Designing an antibody Fv against a diphosphokinase

The target is 2-amino-4-hydroxy-6-hydroxymethyldihydropteridine diphosphokinase from Armatimonadota.

Target sequence: MATAYLGLGSNLGDRQSHIIAAIRRLTAPTLTIADVSSIYETEPVGRTPEPVPMYLNCVIRVRTEMSPQELLSHAQSVERAGGRLPTFRWGPRTIDVDVLLYDDLMISTDTLTIPHPRLKERAFVLVPLAELDADLVLPDGSSVSALLEAPHVRSQAIRRLGPVDLALDSVLAGGE

Starting Fv, numbered sequentially along each chain: VH: EVQLVESGGGLIQPGGSLRLSCAASGFTFGDYNMSWVRQAPGKGLEWVSVISWTGNTYYADSVKGRFTISRDNSKNTLYLQMSSLRAEDTAVYYCARQRSRYPDYWGQGTMVTVSS VL: DIQMTQSPFTLSASVGDRVTITCRASQSIYQFLNWYQQKPGKAPKLLIYAADSLQSGVPSRFSGSESGTDFTLTISSLQPEDFATYYCQQSLGIIGTFGQGTKVEIK

A model of the two together, with the target as the first chain:
């Protein structure tokens, strides 16, 4: 049984509904949701001259029997199940699901890097991750709280929208 | 309902030692960070110490090396062992449940007076 | 270290008044700011967490907001039970810093 952190992001369509649906789809006999951060709104990475929809992001902590590679495959299957907007044949995904951390492991393969390569640079990962675990230390000894104080992280625009909708739990209890 | 009840306060001379206890109920104690916050008479709130749910400990500089925070999850009890007490340690000491980063429920406090 | 500058230190107000208390952080603390109420002889009570979220059981006349490093607690219509001292607290790290407090007194 391992503890892992997953990042969820959406900037297309009903962004919050896409995040909630992804959380439901991530649940499996071999994976349980242990905690869910607030939803945060952020600007897309890399400034663009065109108006681009803001991202919604959150982080979840899971307990899983899946290996790191199995967890990646599971995350990818959840991304595929989220589909694409109906008006675009080759359009962007409605949901991104990233593997951020898996226990204290450091992994670097052609298909999987843990800790996630952008984790230490992005407020939209660090802020919700810090919300879930106040004294989290990365495998290389870096404190997440200390990383939040770095100037390049502090300069990123990020706004908390609130907790994930509690209706998620009531939908799972329904149907009888 | 969440309840936190501190005990063990009293009058002690400078250089003395005292152990505070906090009995917790109404929540799964082992799932939370726990903290001590103090308030000198007529003064504001001062953070003293935190123990994480995984057992890591953190101290304010003013008490580091003199105070030890600990927890017994089987007894739902938080402790603060204070030694080498000084007059400036005189305060009401609050036990608090810490939702990750912030105290969300507080006990009513126990008074510690350090004077000759 | 992150300094929290709270103002005013004291304010006098009447029942029904709109009251505003301000807290400024010396650097960005994101939304990791909380507000507490303390009545004389009592323990502090959490009002607002994450800058603007109302703790369960707290009346809706309390609200929080932020602009950059400036954070504001507002009581829209002061009630007799609201005369108390209010503290902000940054919680960017597991070790937090409290503001100096604002005592709200009856006029």
């Amino acid at each position: 049984m391992a503890t892992a952190y997953l990042g969820l992001g959406s900037n297309l369509g009903d962004r919050q509904s896409h995040i909630i649906a992804a959380i439901r789809r991530l649940t499996a006999p071999t994976l349980t949701i242990a905690d869910v951060s607030s939803i945060y709104e952020t600007e897309p990475v890399g400034r663009t001259p065109e108006p681009v929809p803001m991202y919604l992001n959150c982080v979840i902590r899971v307990r899983t029997e899946m290996s790191p590679q199995e967890l990646l495959s599971h995350a990818q299957s959840v991304e595929r199940a989220g589909g694409r907007l109906p008006t675009f044949r080759w359009g962007p995904r409605t949901i991104d699901v990233d593997v951020l951390l898996y226990d204290d492991l450091m992994i670097s393969t052609d298909t999987l890097t843990i800790p996630h390569p952008r984790l230490k640079e992005r407020a939209f990962v660090l802020v919700p991750l810090a919300e879930l675990d106040a004294d989290l230390v990365l495998p290389d000894g870096s404190s997440v709280s200390a990383l939040l104080e770095a100037p390049h992280v502090r300069s990123q625009a990020i706004r908390r929208l609130g907790p994930v909708d509690l209706a998620l739990d009531s939908v799972l209890a329904g149907g009888e | 309902e969440v309840q936190l009840v501190e005990s063990g306060g009293g009058l002690i001379q400078p250089g003395g030692s005292l152990r505070l206890s906090c009995a917790a109920s109404g929540f799964t104690f082992g799932d939370y960070n726990m903290s001590w916050v103090r308030q000198a008479p007529g003064k504001g709130l001062e953070w003293v110490s935190v123990i994480s749910w995984t057992g890591n400990t953190y101290y304010a500089d003013s008490v580091k090396g003199r105070f030890t925070i600990s927890r017994d999850n089987s007894k739902n009890t938080l402790y603060l062992q204070m030694s080498s007490l000084r007059a400036e340690d005189t305060a009401v000491y609050y036990c608090a449940r810490q939702r990750s980063r912030y105290p969300d429920y507080w006990g009513q406090g126990t008074m510690v007076t350090v004077s000759s | 270290d992150i300094q929290m500058t709270q103002s005013p230190f004291t304010l006098s107000a009447s029942v029904g008044d709109r009251v505003t208390i301000t807290c400024r952080a010396s650097q960005s603390i994101y939304q990791f700011l909380n507000w507490y109420q303390q009545k004389p002889g009592k323990a502090p009570k959490l009002l607002i967490y994450a800058a603007d979220s109302l703790q369960s059981g707290v009346p809706s006349r309390f609200s929080g907001s932020e602009s950059g490093t400036d954070f504001t607690l507002t009581i829209s219509s002061l009630q007799p039970e609201d005369f108390a001292t209010y503290y902000c607290q940054q919680s960017l790290g597991i070790i937090g810093t409290f503001g100096q407090g604002t005592k709200v007194e009856i006029k």

All structures and mutation effects described here were inferred from computed predictions, and none was measured.

1. The first variant was heavy-chain Trp53→Phe/Tyr58→His with light-chain Ser53→Thr. Trp53 had no stable contact, Tyr58 lay against the target's Asp135 and hydrogen-bonded to it, and Ser53 hydrogen-bonded to the target's Arg160. The takeaway was that predicted binding deteriorated sharply, so the starting design remained the current lead. The variant could not be placed reliably on the target. A shorter histidine may have failed to reach Asp135, or threonine's methyl group may have crowded Arg160.

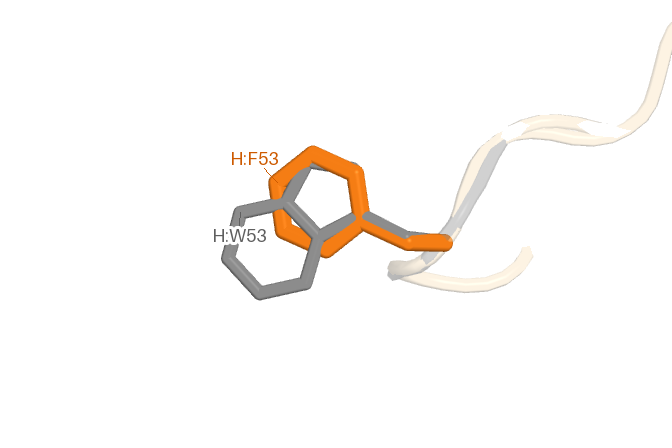
Heavy-chain Trp53→Phe is overlaid on the earlier pose, old side chain gray and new orange, with no target residue (blue in these close-ups) near enough to draw. Only one of the repeated predictions is pictured each time, with dashes for its possible hydrogen bonds; the description keeps to bonds found in a majority of the models.

2. Heavy-chain Pro103→Leu was combined with light-chain Gln31→His/Leu92→Tyr. Pro103 had no steady contact, Gln31 rested against the target's Arg160, and Leu92 against its Leu148. These mutations were expected to raise affinity, and the variant became the current lead. Leu103 stayed uninvolved, His31 kept Arg160 and added packing and a hydrogen bond with the target's Tyr40, and Tyr92 hydrogen-bonded to the target's Glu149 and Arg154. Elsewhere, heavy-chain Asp31 gained a salt bridge to the target's Arg63 and Trp53 a hydrogen bond to its Asp133, while heavy-chain Ser52 and Arg101 lost some contacts. Rings bearing polar groups plausibly suited this polar surface, though no mutation could be credited alone.

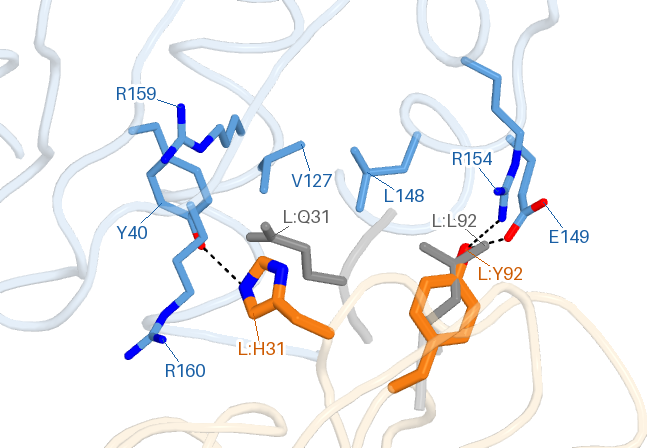
Light-chain Gln31→His/Leu92→Tyr is shown with target residues including Tyr40, Leu148, Glu149, Arg154 and Arg160.

3. Next came heavy-chain Trp53→Phe with light-chain Tyr49→Asn/Ile94→Val. Trp53 now lay against the target's Thr3, Arg61 and Asp133, hydrogen-bonding to the last. Tyr49, in the framework, grazed the target's Arg160 and Pro163, and Ile94 met its Ala134 and Asp135. The variant was dropped, as it was predicted to bind far worse than the current lead. Phe53 kept Thr3 and Arg61 but lost Asp133, Asn49 made no lasting contact, and Val94 kept both partners. These modest changes did not readily explain so large a fall.

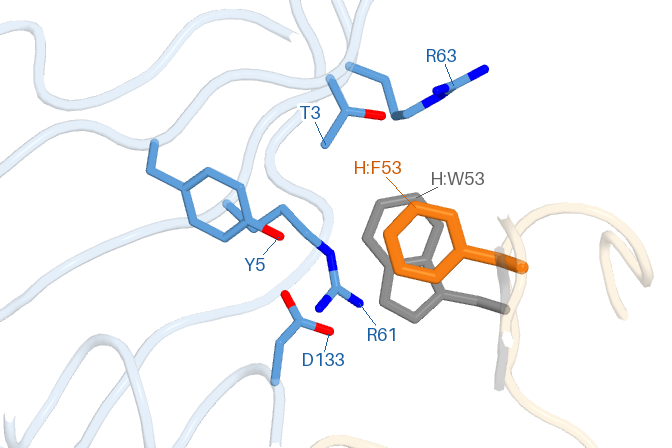
Heavy-chain Trp53→Phe is shown with the target's Thr3, Tyr5, Arg61, Arg63 and Asp133.

4. This variant paired heavy-chain Gly30→Val with light-chain Tyr30→Gln/Phe32→Tyr. Gly30 had no steady partner, while the CDR-L1 rings of Tyr30 and Phe32 leaned on the target's helical residues Arg154 and Glu131, respectively. In the modelled complex, it bound far less favorably than the current lead and was set aside. No dependable binding position emerged. Glutamine may have removed a useful flat surface, or the new hydroxyl at position 32 may have lacked room.

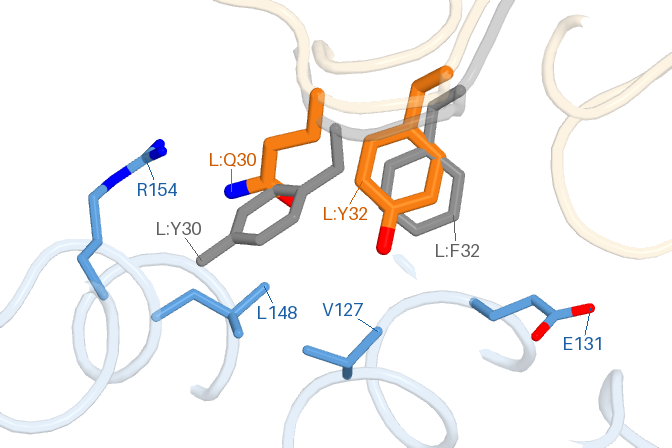
Light-chain Tyr30→Gln/Phe32→Tyr is overlaid on the earlier pose beside the target's Val127, Glu131, Leu148 and Arg154.

5. Heavy-chain Asp31→Glu was tried with light-chain Tyr49→Arg/Ser53→Asn. Asp31 formed a salt bridge with the target's Arg63 and a backbone hydrogen bond with its Arg61. Tyr49 brushed the target's Arg160 and Pro163, and Ser53 hydrogen-bonded to Arg160. The model suggested that these mutations left affinity much lower than before, and they were discarded. The complex was too uncertain to read contacts from. Glutamate preserved the charge but may have been too long, and Arg49 could have repelled Arg160.

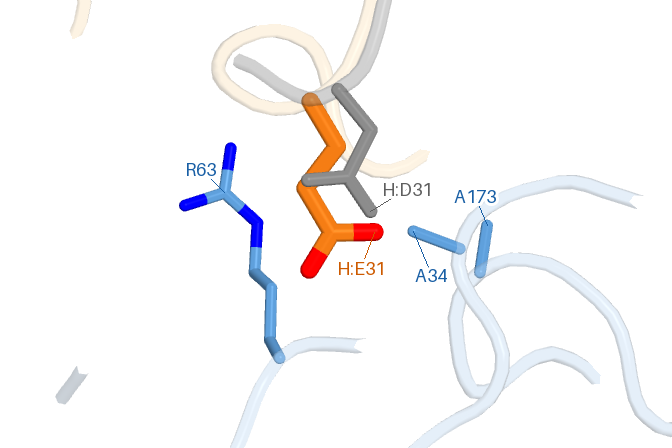
Heavy-chain Asp31→Glu is overlaid on the earlier pose beside the target's Ala34, Arg63 and Ala173.

6. Heavy-chain Asp31→Trp came with light-chain Phe32→His/Tyr49→Trp. Asp31 engaged the target's Arg61 and Arg63, Phe32 lay against its Glu131, and Tyr49 skimmed its Arg160 and Pro163. Here the takeaway was a steep decline in predicted binding, and the current lead stood. The model found no convincing arrangement. Tryptophan could not replace the salt bridge to Arg63, a plausible cost, although both light-chain rings had changed too.

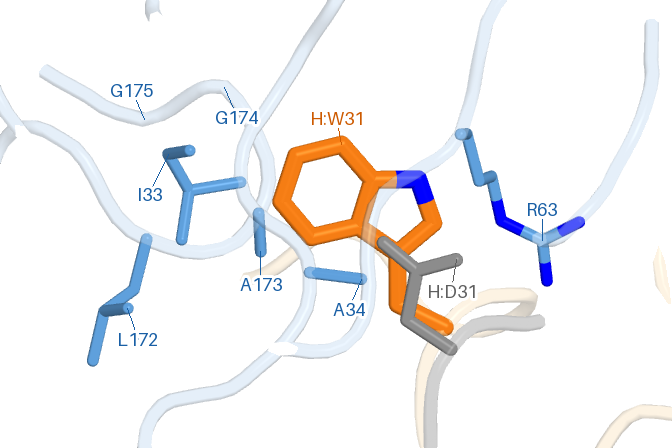
Heavy-chain Asp31→Trp is overlaid on the earlier pose among target residues including Ile33, Ala34, Arg63 and Leu172.

7. Heavy-chain Tyr58→Arg and light-chain Tyr49→Arg replaced two tyrosines, the first hydrogen-bonded to the target's Asp135 and the second just reaching its Arg160 and Pro163. The pair was expected to lower affinity greatly and was not kept. Its placement on the target was unresolved. Arginine might have paired with Asp135, but opposite charge alone evidently did not rescue the variant. Losing either ring, or putting a positive charge beside Arg160, may have mattered more.

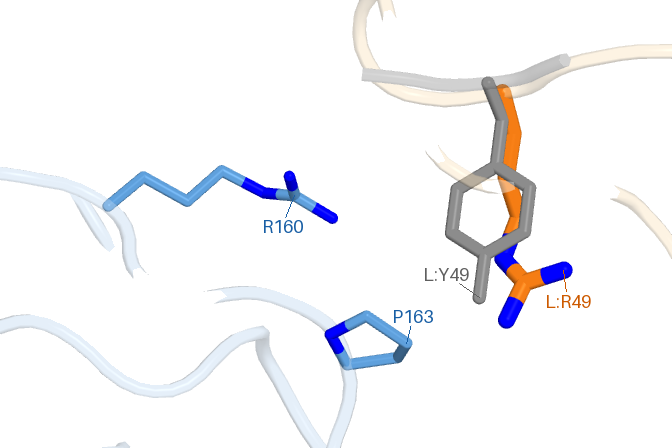
Light-chain Tyr49→Arg is shown with the target's Arg160 and Pro163.

8. Heavy-chain Ser100→Gly was combined with light-chain Tyr92→Arg/Ile94→Glu. Ser100 lightly touched the target's Asp35, Glu131 and Leu132. Tyr92 hydrogen-bonded to the target's Glu149 and Arg154, and Ile94 rested on its Ala134 and Asp135. The prediction was essentially no gain and no loss, so the current lead was retained. Gly100 kept the same faint contacts, Arg92 formed a salt bridge with Glu149, and Glu94 touched only Asp135. The salt bridge may have offset the lost contacts, suggesting some latitude in CDR-L3.

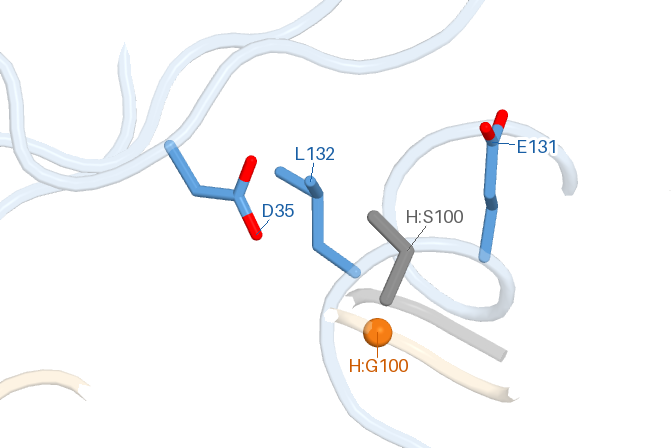
Heavy-chain Ser100→Gly is shown with the target's Asp35, Glu131 and Leu132.

9. Heavy-chain Tyr58→Leu accompanied light-chain Tyr30→Ser. Tyr58 supplied packing and a hydrogen bond to the target's Asp135, and Tyr30 lay along its Arg154. In the computed complex, this variant bound far less favorably than the current lead and was rejected. It had no well-defined position. Leucine's side chain cannot hydrogen-bond and serine covers little surface, so either loss could have been responsible.

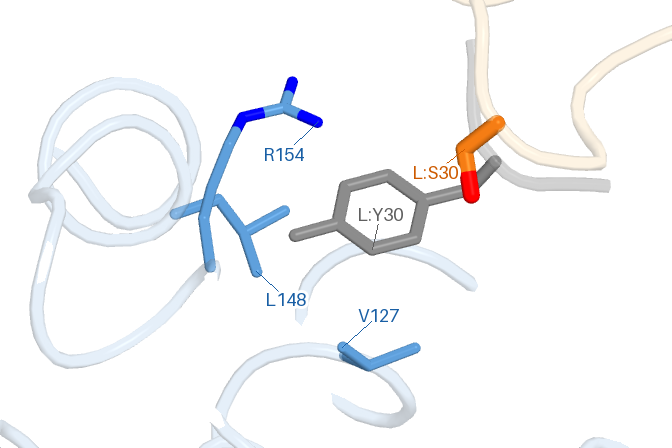
Light-chain Tyr30→Ser is overlaid on the earlier pose beside the target's Val127, Leu148 and Arg154.

10. Heavy-chain Trp53→Phe/Thr57→Pro altered CDR-H2 alone. Trp53 contacted the target's Thr3, Arg61 and Asp133, with a hydrogen bond to Asp133, while Thr57 had no stable partner. The model suggested that affinity was higher than before, and this became the current lead. Phe53 lay against Arg61 and Asp133 without the hydrogen bond, and Pro57 made no steady contact. The contacts did not explain the gain, though proline may have stiffened the loop. Since Phe53 also appeared in variants 1 and 3, their losses probably depended on the accompanying mutations.

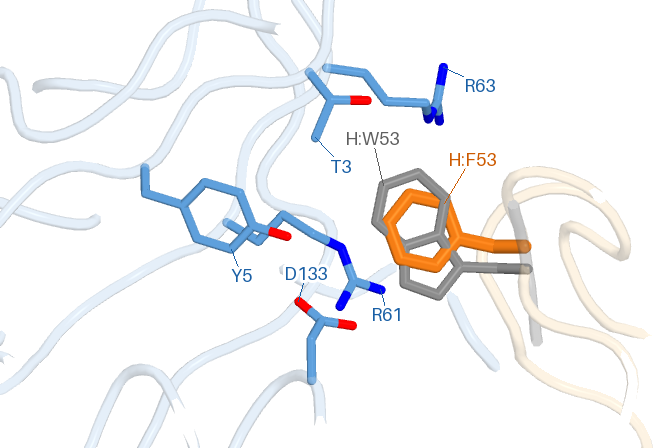
Heavy-chain Trp53→Phe is shown with the target's Thr3, Tyr5, Arg61, Arg63 and Asp133.

11. Heavy-chain Gln98→Glu was tried with light-chain Tyr30→Leu/Ser53→Thr. Gln98 had no steady contact. Tyr30 now lay against the target's Leu148 and Arg154 and hydrogen-bonded to the Leu148 backbone, while Ser53 bonded to the target's Arg160. The takeaway was much weaker predicted binding, and the mutations were dropped. No trustworthy complex was obtained. Leucine kept hydrophobic character but lacked the ring and hydroxyl, which may have mattered, as might either other change.

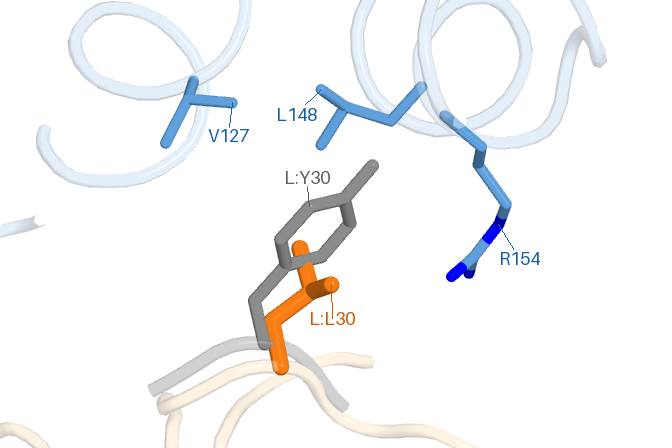
Light-chain Tyr30→Leu is overlaid on the earlier pose beside the target's Val127, Leu148 and Arg154.

12. Heavy-chain Arg101→Asn was paired with light-chain Ser53→Thr. Arg101, in CDR-H3, hydrogen-bonded to the backbone of the target's Ala130 and lay across its Glu131 and Ala134. Ser53 bonded to the target's Arg160. These mutations were expected to reduce affinity severely and were not carried forward. The binding geometry was uncertain. Asparagine probably lacked arginine's reach, but Thr53 was also suspect, having appeared only in variants with large predicted losses.

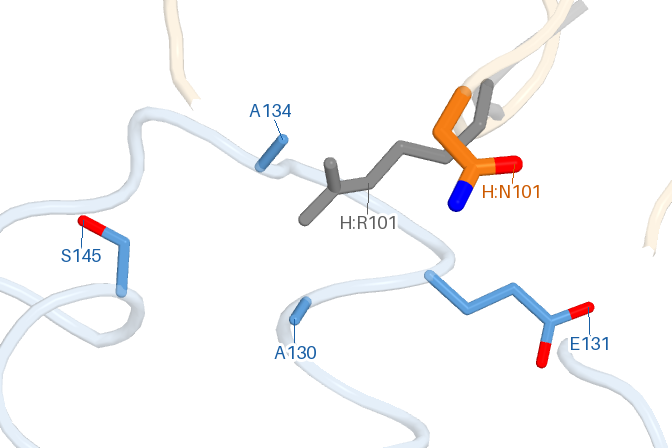
Heavy-chain Arg101→Asn is shown with the target's Ala130, Glu131, Ala134 and Ser145.

13. In heavy-chain Gly26→Asn/Ser100→Tyr, two small residues grew. Gly26 grazed the target's Gly174 and Gly175, and Ser100 now hydrogen-bonded to its Asp35. The variant was predicted to bind far worse and was dropped. It could not be positioned with confidence. Because glycine at position 100 had been tolerated in variant 8, crowding by tyrosine seemed likelier than a strict need for serine, though replacing Gly26 could also have strained CDR-H1.

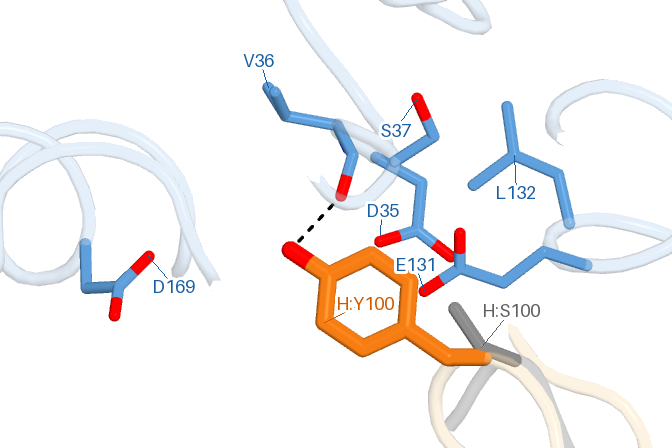
Heavy-chain Ser100→Tyr is shown with target residues including Asp35, Val36, Glu131 and Leu132.

14. Heavy-chain Gly26→Leu/Asn56→Lys/Arg99→Tyr touched all three loops of that chain. Gly26 brushed the target's Gly174 and Gly175, Asn56 just reached its Asp135, and Arg99 formed a salt bridge with its Asp35. In the modelled complex, the variant bound much less favorably than the current lead, which stayed in place. No reliable contacts could be assigned. Losing the salt bridge was a plausible cause, but Gly26 had again been replaced as well.

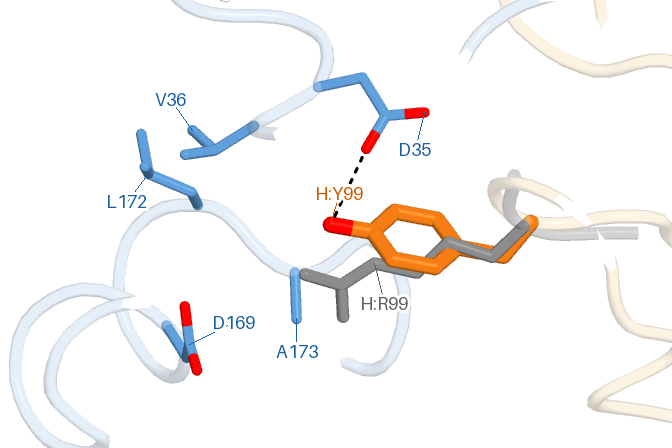
Heavy-chain Arg99→Tyr is shown with target residues including Asp35, Val36 and Asp169.

15. Heavy-chain Gly30→Asp/Thr54→Asn/Tyr102→Arg changed three residues without steady target contacts. The model suggested that they left affinity higher than before, and the variant became the current lead. None of the new residues made a stable contact either. Heavy-chain Asp31 gained packing against the target's Ala34, while light-chain Ser28 lost a hydrogen bond to its Arg154. The contacts hardly explained the gain, which may have come from loop shape or longer-range electrostatics.

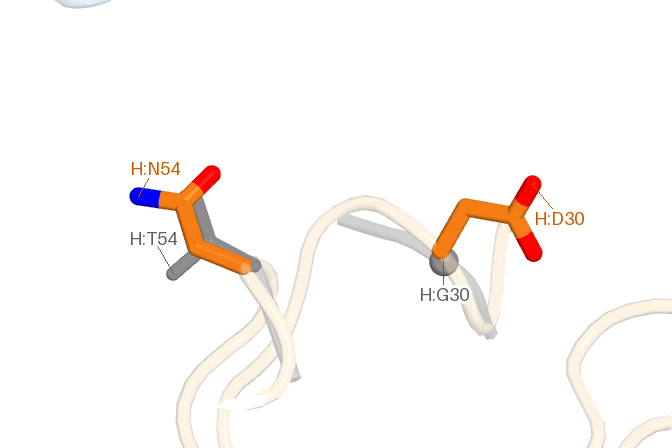
Heavy-chain Gly30→Asp/Thr54→Asn is shown, with no target residue near enough to draw.

Variant 15 was the best design overall, with a confidently modelled interface and far better predicted binding than the start. It carried the mutations of variants 2, 10 and 15.

Final sequence: VH: EVQLVESGGGLIQPGGSLRLSCAASGFTFDDYNMSWVRQAPGKGLEWVSVISFNGNPYYADSVKGRFTISRDNSKNTLYLQMSSLRAEDTAVYYCARQRSRRLDYWGQGTMVTVSS VL: DIQMTQSPFTLSASVGDRVTITCRASQSIYHFLNWYQQKPGKAPKLLIYAADSLQSGVPSRFSGSESGTDFTLTISSLQPEDFATYYCQQSYGIIGTFGQGTKVEIK

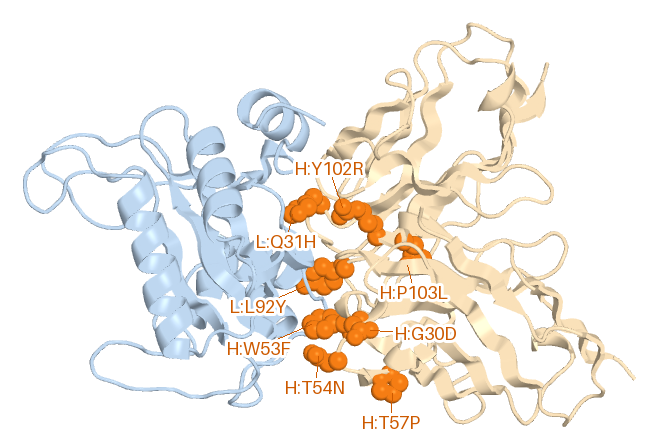
The whole final complex is shown with the target pale blue, the binder pale orange and side chains that differ from the start as orange spheres.

The predictions favored a binder that met this target's charged surface with complementary charges and aromatic rings, although no mutation was tested alone. Among heavy-chain positions, they favored Asp31 against the target's Arg63, an aromatic residue at 53 by its Arg61, and Tyr58 at its Asp135. In CDR-H3, they favored Arg99 and a small residue at 100 beside the target's Asp35, with the long Arg101 reaching its Ala130 backbone.

Among light-chain positions, they favored Tyr30 at the target's Leu148, His31 at its Tyr40 and Phe32 at its Glu131, with Ala50, Asp52 and Ser53 around its Arg160. Position 92 appeared to suit a hydrogen-bond donor for the target's Glu149, either tyrosine or arginine, while position 94 seemed more forgiving.

The predictions argued against replacing light-chain Tyr30, Phe32, Tyr49 or Ser53, or heavy-chain Gly26, Asp31, Tyr58, Arg99 or Arg101, and against bulk at heavy-chain position 100. Even conservative swaps at these sites appeared only in variants with large predicted losses. The later predicted gains came from loop changes that left the main polar anchors in place.